# Reading a binder interface on a pyridoxamine 5'-phosphate oxidase domain

How can one small protein satisfy a surface that is greasy in some places and charged in others? This site sets aromatic and aliphatic side chains beside basic ones, with backbone groups exposed between them. A binder must bury oily surface against the first kind and offer polar partners to the rest. The target is the bacterial pyridoxamine 5'-phosphate oxidase N-terminal domain-containing protein, and the binder is a 63-residue minibinder.

Everything here, structures and binding effects alike, is computed; nothing has been measured.

Target sequence: MSNLVAVKKYIEDIFRISRFAVLATESYGQPHASLIAVTPMENFRKLIFATYRNTRKYQNLTYNGKVAVLVESVDINRSGLKDSFVLTAFGQVEDIDIAEKDLVSRAHLERHPGLLSFMQSKDCALVRIKVDSYQVVRGIDDVEWWTIADLDVPEVDDTLI

Starting binder sequence: GKTLEELGEIVAAMVDDPELGPEDLEEIIEKVEKQIEESDDEFTDDEILEMLIVDYKNWRAPQ

Structure prediction before any mutation:
Amino acid sequence: MSNLVAVKKYIEDIFRISRFAVLATESYGQPHASLIAVTPMENFRKLIFATYRNTRKYQNLTYNGKVAVLVESVDINRSGLKDSFVLTAFGQVEDIDIAEKDLVSRAHLERHPGLLSFMQSKDCALVRIKVDSYQVVRGIDDVEWWTIADLDVPEVDDTLI
Amino acid sequence: GKTLEELGEIVAAMVDDPELGPEDLEEIIEKVEKQIEESDDEFTDDEILEMLIVDYKNWRAPQ
């Protein structure tokens, strides 16, 4: 119980520091990596990003909805080297219900106000990832794996989005 | 915050436009840099990101 609360706070801290992530997609055996502005929702069980439909990342999703999202939590490079945290989410793209689209879009814009013009484009699609598991690397020898079930035990906890 | 160059690279990666070459990106970045210098204001990363996206869309638009 307390271990799961610590895990949630840890993931919460990483996303507080880092708003951009690397998205890994794949098509026909060829992996692709690109940058996304990412928004966690539903206590980190869902990740949101926006993309133009005419991009390799979006086109790969029509082939394979399985993705990885890597979030690096490094202290500001200008202030020197610190312990780096790497959080990787593994999941699959899912549809966003029509009734949810406004809520999801507003949450993404609140976290990323600089994306207003980007998201107003007709070519822009809002993508939601259902997270299956997280991997956390806190140092060279400190690797932890958490399933979404490990995070789900205190689901009535109101401390997270 | 991020540097203007870092934010420009983020925009380039997000739009993933094969017609946007390195020289085109430099043009967009320089235009935003000039806008920042002319205003004599401090801008947040999100304000700069929006400026870059707007200039990219203008660069991309026909004519």

The starting design is the first incumbent. Each mutant is compared with the incumbent of the moment, and replaces it only if it is predicted to bind better.

## The opening loop and the first helix

Problem: Position 2 lies in the binder's opening loop. In a hypothetical where the incumbent acquires K2Q, which direction would binding move?

Solution: Downward, most likely, and by a wide margin. In the incumbent, the binder's Lys2 lies against the target's Phe20. The mutant yields no pose that can be trusted, so its new contacts cannot be read. One plausible reason is that Gln is shorter and has less hydrocarbon to lay on an aromatic ring. The incumbent keeps Lys2.

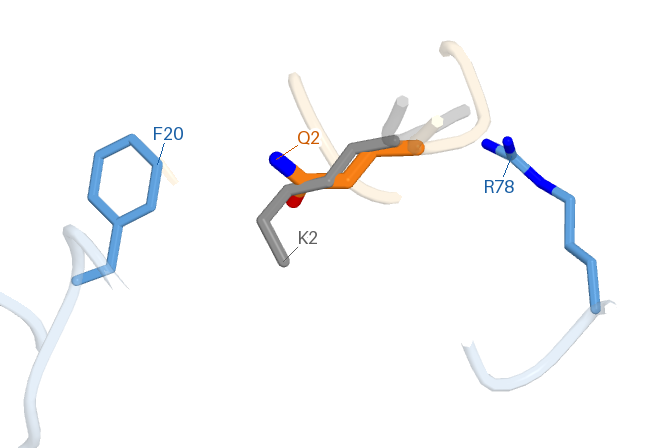
K2Q modelled on the earlier design's pose, with the old side chain gray, the new one orange, and the target's Phe20 and Arg78 blue. Here and below, any dashes link polar atoms that lie close in one sampled model; some don't hold up in repeat predictions, and the text doesn't count them.

Problem: Three mutations arrive together, two in helix 1 and one in helix 3. Is binding impaired by I10F, V15L and D46G?

Solution: Yes, severely impaired, according to the prediction. In the incumbent, Ile10 touches the target's Phe20, Val15 touches Tyr52, and Asp46 forms a salt bridge with Arg19 while resting on Pro113 and Gly114. Gly has no side chain to keep that salt bridge, which may contribute, but the three effects cannot be separated. No mutation is carried forward.

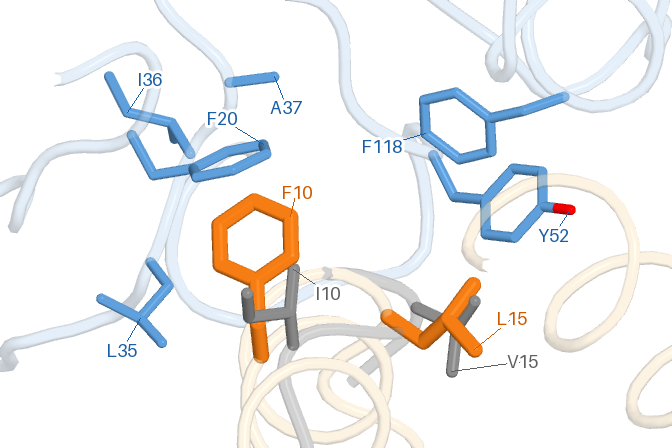
V15L and I10F, shown with the target's Phe20, Leu35, Ile36, Ala37, Tyr52 and Phe118.

Problem: Position 6 is an acidic residue in helix 1. Might the E6R mutant be expected to bind the target more poorly?

Solution: Yes, much poorer binding is expected. Yet Glu6 has no steady contact with the target in the incumbent, and the mutant gives no reliable pose to inspect. The mutation reverses a charge, but the contacts do not show why that should matter so much. Glu6 stays.

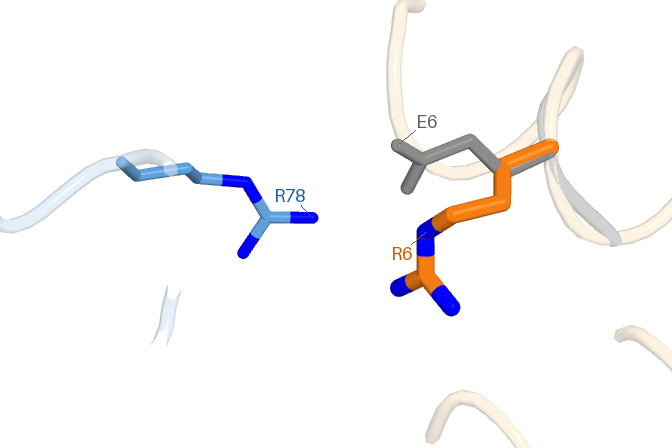
E6R modelled on the earlier design's pose, with the target's Arg78.

## Across helix 1 and helix 3

Problem: A mutant can reshape several oily contacts at once. Is the combination of I10V, L49W and I53M deleterious to binding of the target?

Solution: Yes, strongly deleterious by prediction. The incumbent's Ile10 meets the target's Phe20, Leu49 meets Phe20 and Gly114, and Ile53 meets Leu115, Ser117 and Phe118. All three replacements remain largely hydrophobic, so greasiness alone does not seem to be enough; the changed sizes may fit badly. Which mutation does the harm is unknown, and the incumbent is unchanged.

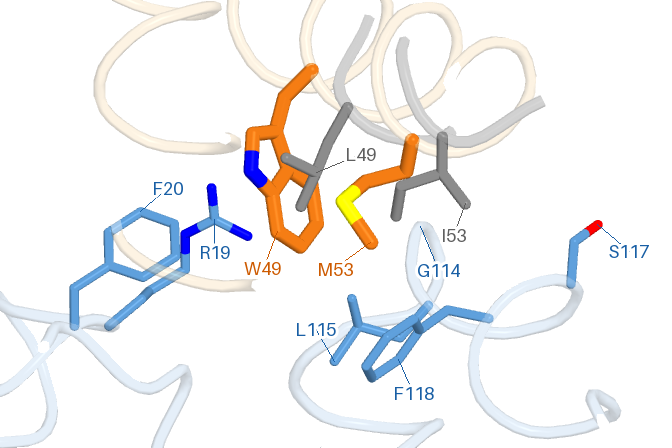
I53M and L49W, shown with the target's Arg19, Phe20, Gly114, Leu115, Ser117 and Phe118.

Problem: Two acidic residues become aliphatic here, and a third side chain grows. Explain what E6L, V15L and E50I do to the binding of the binder.

Solution: Together they are predicted to impair it badly. Glu50 is the richest contact of the three: its side chain hydrogen-bonds to the target's Ser117, both side chain and backbone, and rests on Gly114. Ile cannot make those hydrogen bonds, a likely but unproven part of the loss. Val15 touches Tyr52, while Glu6 has no steady contact. All three mutations are dropped.

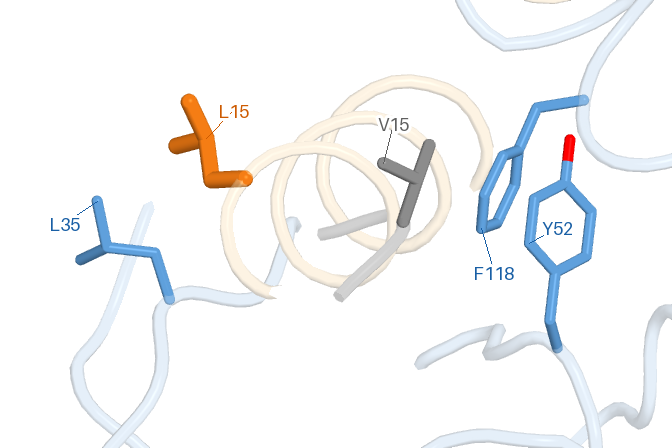
V15L modelled on the earlier design's pose, with the target's Leu35, Tyr52 and Phe118.

## Helix 3 and its polar partners

Problem: Position 46 sits in helix 3. In a hypothetical where the incumbent acquires D46N, which direction would binding move?

Solution: Downward, most likely, and steeply. Asp46 forms a salt bridge with the target's Arg19 and rests on Pro113 and Gly114. Asn is close to Asp in size but carries no charge, so the missing salt bridge is the simplest inferred reason. The mutant's own pose is too uncertain to confirm it. Asp46 remains in the incumbent.

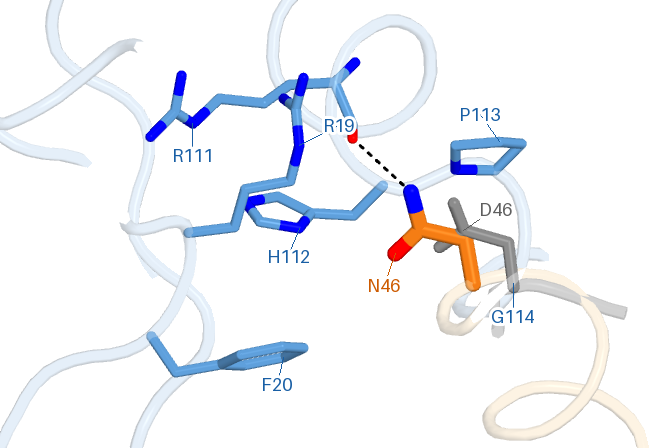
D46N, shown with the target's Arg19, Phe20, Arg111, His112, Pro113 and Gly114.

Problem: Three neighbours along helix 3 change together. Is binding impaired by E50V, I53L and K57Q?

Solution: Yes, heavily impaired in the prediction. In the incumbent, Glu50 and Lys57 both hydrogen-bond to the backbone of the target's Ser117, and Glu50 also bonds to its side chain. Ile53 packs against Leu115, Ser117 and Phe118. Val cannot replace the hydrogen bonds of Glu, which may be one cause, though the group hides each share. The incumbent stands.

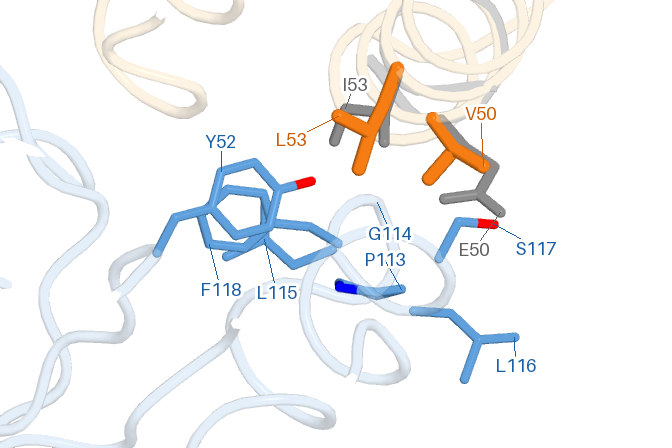
E50V and I53L modelled on the earlier design's pose, with the target's Tyr52, Pro113, Gly114, Leu115, Leu116, Ser117 and Phe118.

Problem: This set joins the opening loop to helix 3. Might the mutant with K2L, L49Q and V54L be expected to bind the target more poorly?

Solution: Yes, far poorer binding is expected. Lys2 and Leu49 both touch the target's Phe20, and Leu49 also reaches Gly114; Val54 makes only marginal contact with Ser117. Placing a polar Gln where Leu met an aromatic ring is a reasonable suspect, but nothing isolates it. None of the three is kept.

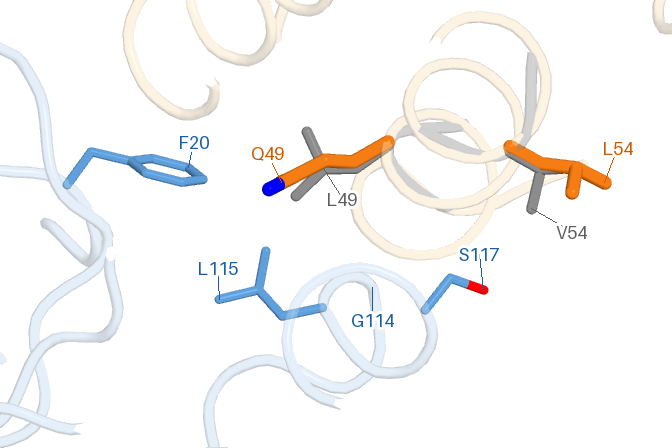
L49Q and V54L modelled on the earlier design's pose, with the target's Phe20, Gly114, Leu115 and Ser117.

Problem: Position 57 lies further along helix 3. Is K57N deleterious to binding of the target?

Solution: Yes, markedly deleterious by prediction. The side chain of Lys57 hydrogen-bonds to the backbone of the target's Ser117. Asn is also polar, but it is much shorter and uncharged, so it probably cannot serve the same partner. With no dependable pose for the mutant, that remains an inference. Lys57 stays.

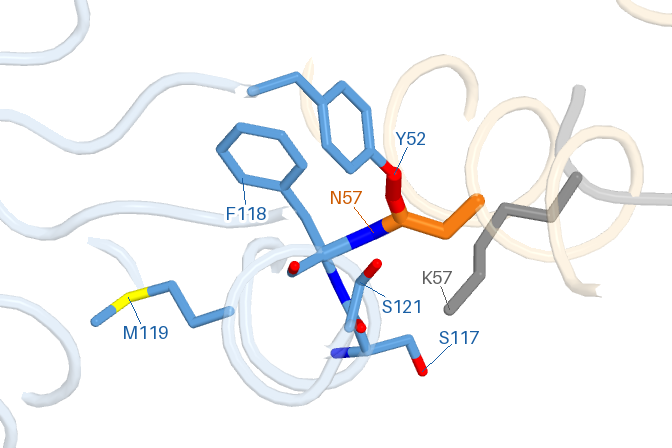
K57N, shown with the target's Tyr52, Ser117, Phe118, Met119 and Ser121.

## The opening loop and the Arg19 corner

Problem: The loop residue at position 2 can also be given the opposite charge. Explain what K2E does to the binding of the binder.

Solution: It is predicted to impair binding greatly. Lys2 lies on the target's Phe20, and its long hydrocarbon chain suits an aromatic neighbour. Glu is shorter and negatively charged, and like Gln at this position it probably offers the ring less oily surface. The modelling finds no pose firm enough to test the idea. Lys2 is retained.

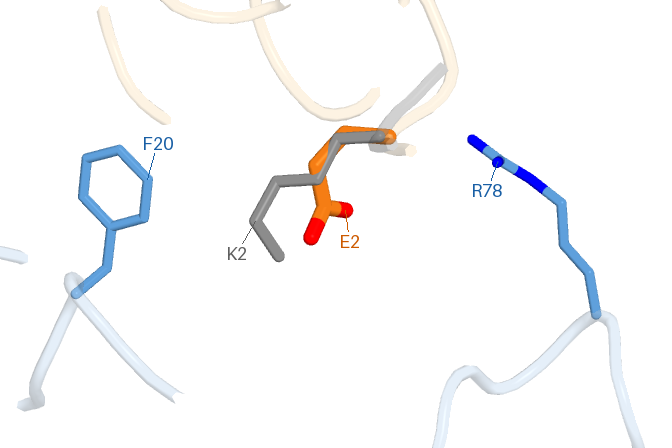
K2E modelled on the earlier design's pose, with the target's Phe20 and Arg78.

Problem: Position 46 now receives a basic side chain. In a hypothetical where the incumbent acquires D46R, which direction would binding move?

Solution: Downward, most likely, and far. Asp46 pairs with the target's Arg19 in the incumbent. Arg would set positive against positive, so repulsion probably joins the loss of the salt bridge. Asn, neutral at the same position, also fares badly, which fits a need for negative charge. The incumbent keeps Asp46.

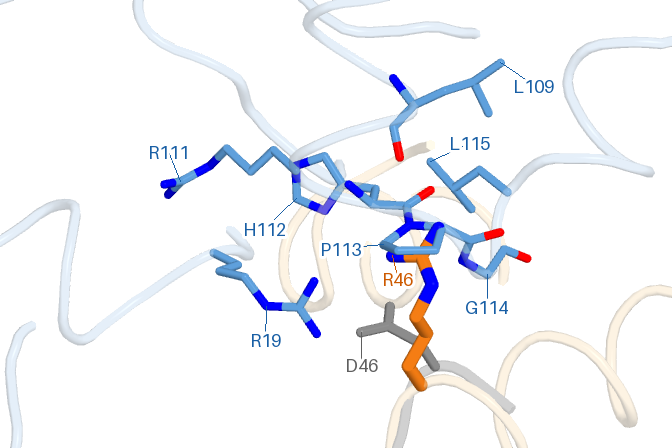
D46R modelled on the earlier design's pose, with the target's Arg19, Leu109, Arg111, His112, Pro113, Gly114 and Leu115.

## The middle of helix 1

Problem: Position 14 can exchange a flexible oily side chain for an aromatic one. Is binding impaired by M14F?

Solution: Yes, and the predicted impairment is large. The side chain of Met14 packs on the target's Leu115 and Phe118, while its backbone hydrogen-bonds to Lys57. Phe is hydrophobic too, but rigid and bulky, and may not fit where Met does. No credible pose emerges to show where the ring goes. Met14 stays.

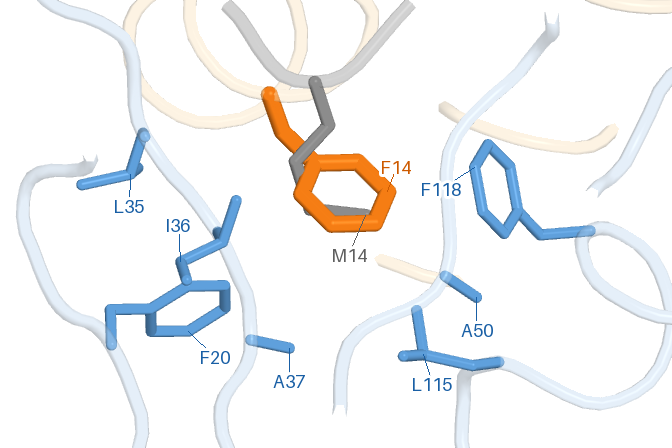
M14F, shown with the target's Phe20, Leu35, Ile36, Ala37, Ala50, Leu115 and Phe118.

Problem: A gentler mutation at position 6 keeps the acid and shortens the side chain. Might the E6D mutant be expected to bind the target more poorly?

Solution: Yes, much poorer binding is expected, even though the charge is preserved. Glu6 has no steady contact with the target, and the mutant's placement is not trustworthy. The contacts leave this result unexplained, as they do for E6R. Glu6 remains.

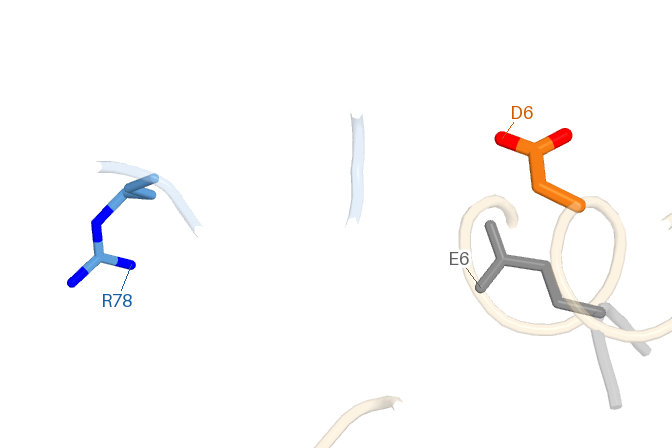
E6D, shown with the target's Arg78.

Problem: Three consecutive or nearly consecutive positions, at the end of helix 1 and just beyond it, change at once. Is the combination of A13S, M14R and D16F deleterious to binding of the target?

Solution: Yes, profoundly so in the prediction. Ala13 touches the target's Leu35, Met14 packs on Leu115 and Phe118, and Asp16 rests on Thr55 and hydrogen-bonds to the backbone of Arg56. Arg brings charge to an oily contact, and Phe cannot replace the acid's hydrogen bond; either could hurt, but the mutant does not divide the blame. All three are discarded.

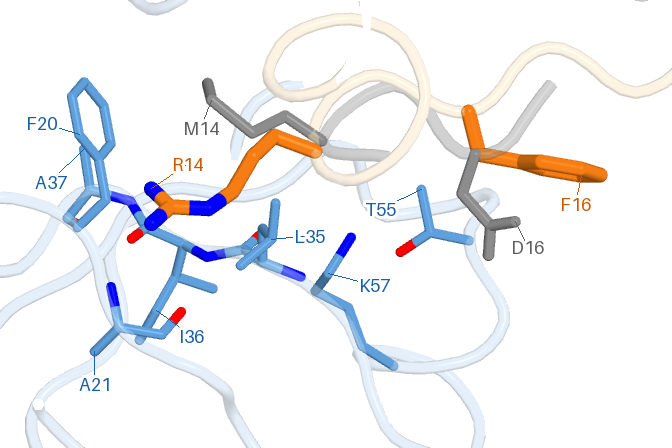
M14R and D16F modelled on the earlier design's pose, with the target's Phe20, Ala21, Leu35, Ile36, Ala37, Thr55 and Lys57.

Problem: Position 13 holds a very small side chain. Explain what A13V does to the binding of the binder.

Solution: It is predicted to impair binding by a large margin. Ala13 sits against the target's Leu35. Val is just as oily but bulkier, so crowding is a plausible cause, though the mutant has no convincing pose in which to see it. Ala13 is kept.

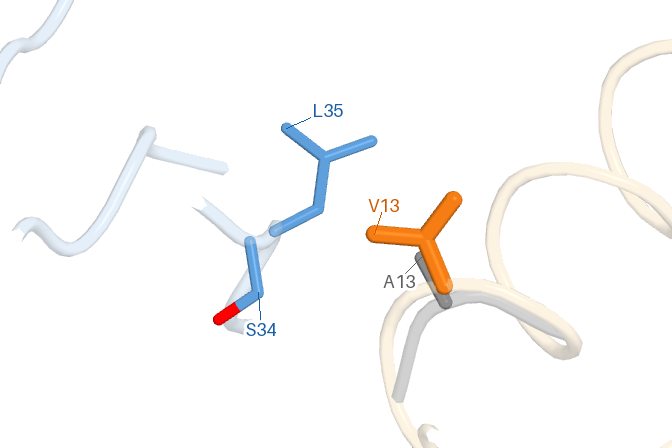
A13V, shown with the target's Ser34 and Leu35.

Problem: Position 9, also in helix 1, carries an acid. In a hypothetical where the incumbent acquires E9Q, which direction would binding move?

Solution: Upward, most likely, by a clear step. Neither Glu9 nor Gln9 has a steady contact with the target, so the interface does not explain the gain. The mutation removes a negative charge, but how that helps is not visible. E9Q is carried forward, and the incumbent now has Gln9.

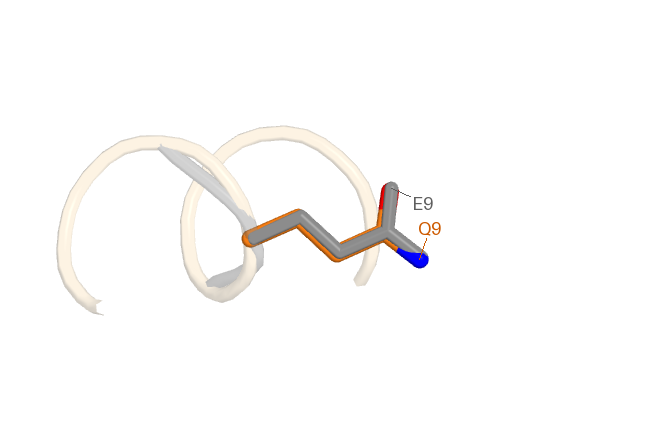
E9Q, where no target residue is close enough to be drawn.

Problem: The new incumbent meets another triple change around helix 1. Is binding impaired by I10L, A13R and D16L?

Solution: Yes, very much impaired, the prediction says. Ile10 touches the target's Phe20; Ala13 touches Leu35 and hydrogen-bonds through its backbone to Lys57; Asp16 rests on Thr55 and bonds to the backbone of Arg56. A large, charged Arg in place of Ala and an oily Leu in place of Asp both look unsuitable, but their shares are unknown. The incumbent keeps only E9Q.

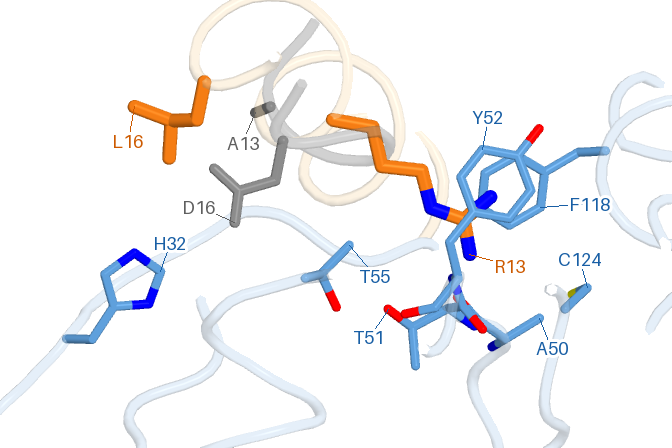
D16L and A13R modelled on the earlier design's pose, with the target's His32, Ala50, Thr51, Tyr52, Thr55, Phe118 and Cys124.

## The loop after helix 1, with Phe20 beyond

Problem: Two oily contacts and one acidic contact are retuned together. Might the mutant with K2M, D16E and L49M be expected to bind the target more poorly?

Solution: No; it should bind better, by a clear step. Met2 still lies on the target's Phe20. Met49 keeps Phe20 and Gly114 and adds Leu115. Glu16 keeps Thr55 and the hydrogen bond to the backbone of Arg56, and gains packing on Arg56, a hydrogen bond to His32 and a salt bridge with Lys57. The longer acid probably reaches more partners, but the gain belongs to the trio. All three join E9Q in the incumbent.

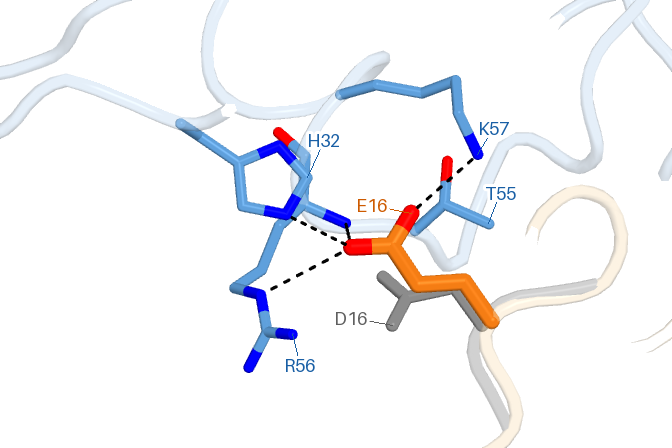
D16E, shown with the target's His32, Thr55, Arg56 and Lys57.

Problem: Position 16 can keep its new length and lose its charge. Is E16Q deleterious to binding of the target?

Solution: Yes, sharply deleterious by prediction. Gln16 still rests on the target's Thr55, but the salt bridge with Lys57, both hydrogen bonds and the packing on Arg56 are gone. Elsewhere, the binder's Val15 loses its contact with Phe118. Since Glu and Gln are similar in size, the missing charge is the likely cause. Glu16 stays.

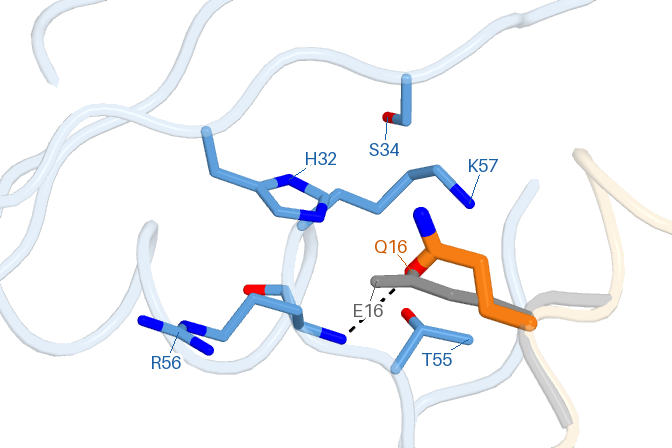
E16Q, shown with the target's His32, Ser34, Thr55, Arg56 and Lys57.

## The complete interface

The overall best is the incumbent carrying E9Q, K2M, D16E and L49M. It is predicted to bind far better than the starting design, with a confidently modelled interface.

Final binder sequence: GMTLEELGQIVAAMVEDPELGPEDLEEIIEKVEKQIEESDDEFTDDEIMEMLIVDYKNWRAPQ

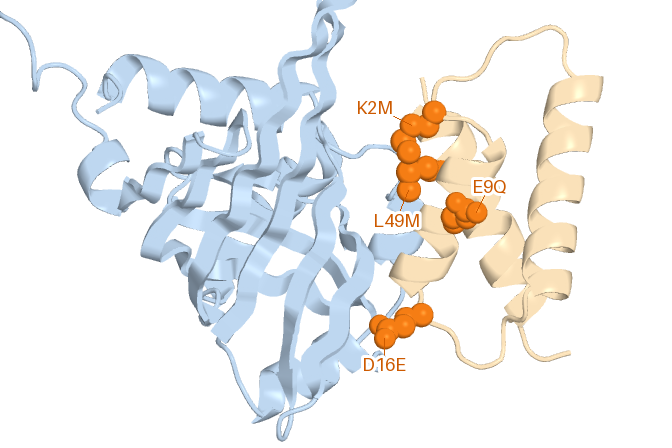
The whole final complex, with the target pale blue, the binder pale orange, and the side chains that differ from the start as orange spheres.

## What this target wants from a binder

The predictions favor acids facing the target's basic residues. Position 46 wants Asp for Arg19: neutral Asn and basic Arg each fail alone. Position 16 wants an acid near Arg56 and Lys57, and once Glu is there, exchanging it for Gln is costly. Glu50 and Lys57 serve Ser117. Asn alone is poor at position 57, whereas the evidence against replacing Glu50 comes only from grouped mutations.

Around Phe20, they favor long, flexible side chains at position 2, where Lys and Met both serve but Gln and Glu do not. Leu and Met both work at position 49. The benefit of Met at either place is unproven, because both arrived with D16E. Ile10 also belongs to this patch, though its replacements were never tested singly.

Near Leu35, position 13 should stay small, as Val alone is harmful. Position 14 favors Met over Phe against Leu115 and Phe118. Keeping Ile53 and Val15 is the cautious choice, since their replacements failed only in company.

What to avoid, then, is lost or reversed charge at the acidic contacts, and added bulk at position 13. Two positions warn against trusting contacts alone: Glu6 tolerates neither Arg nor Asp, and Gln9 helps, yet neither residue steadily touches the target.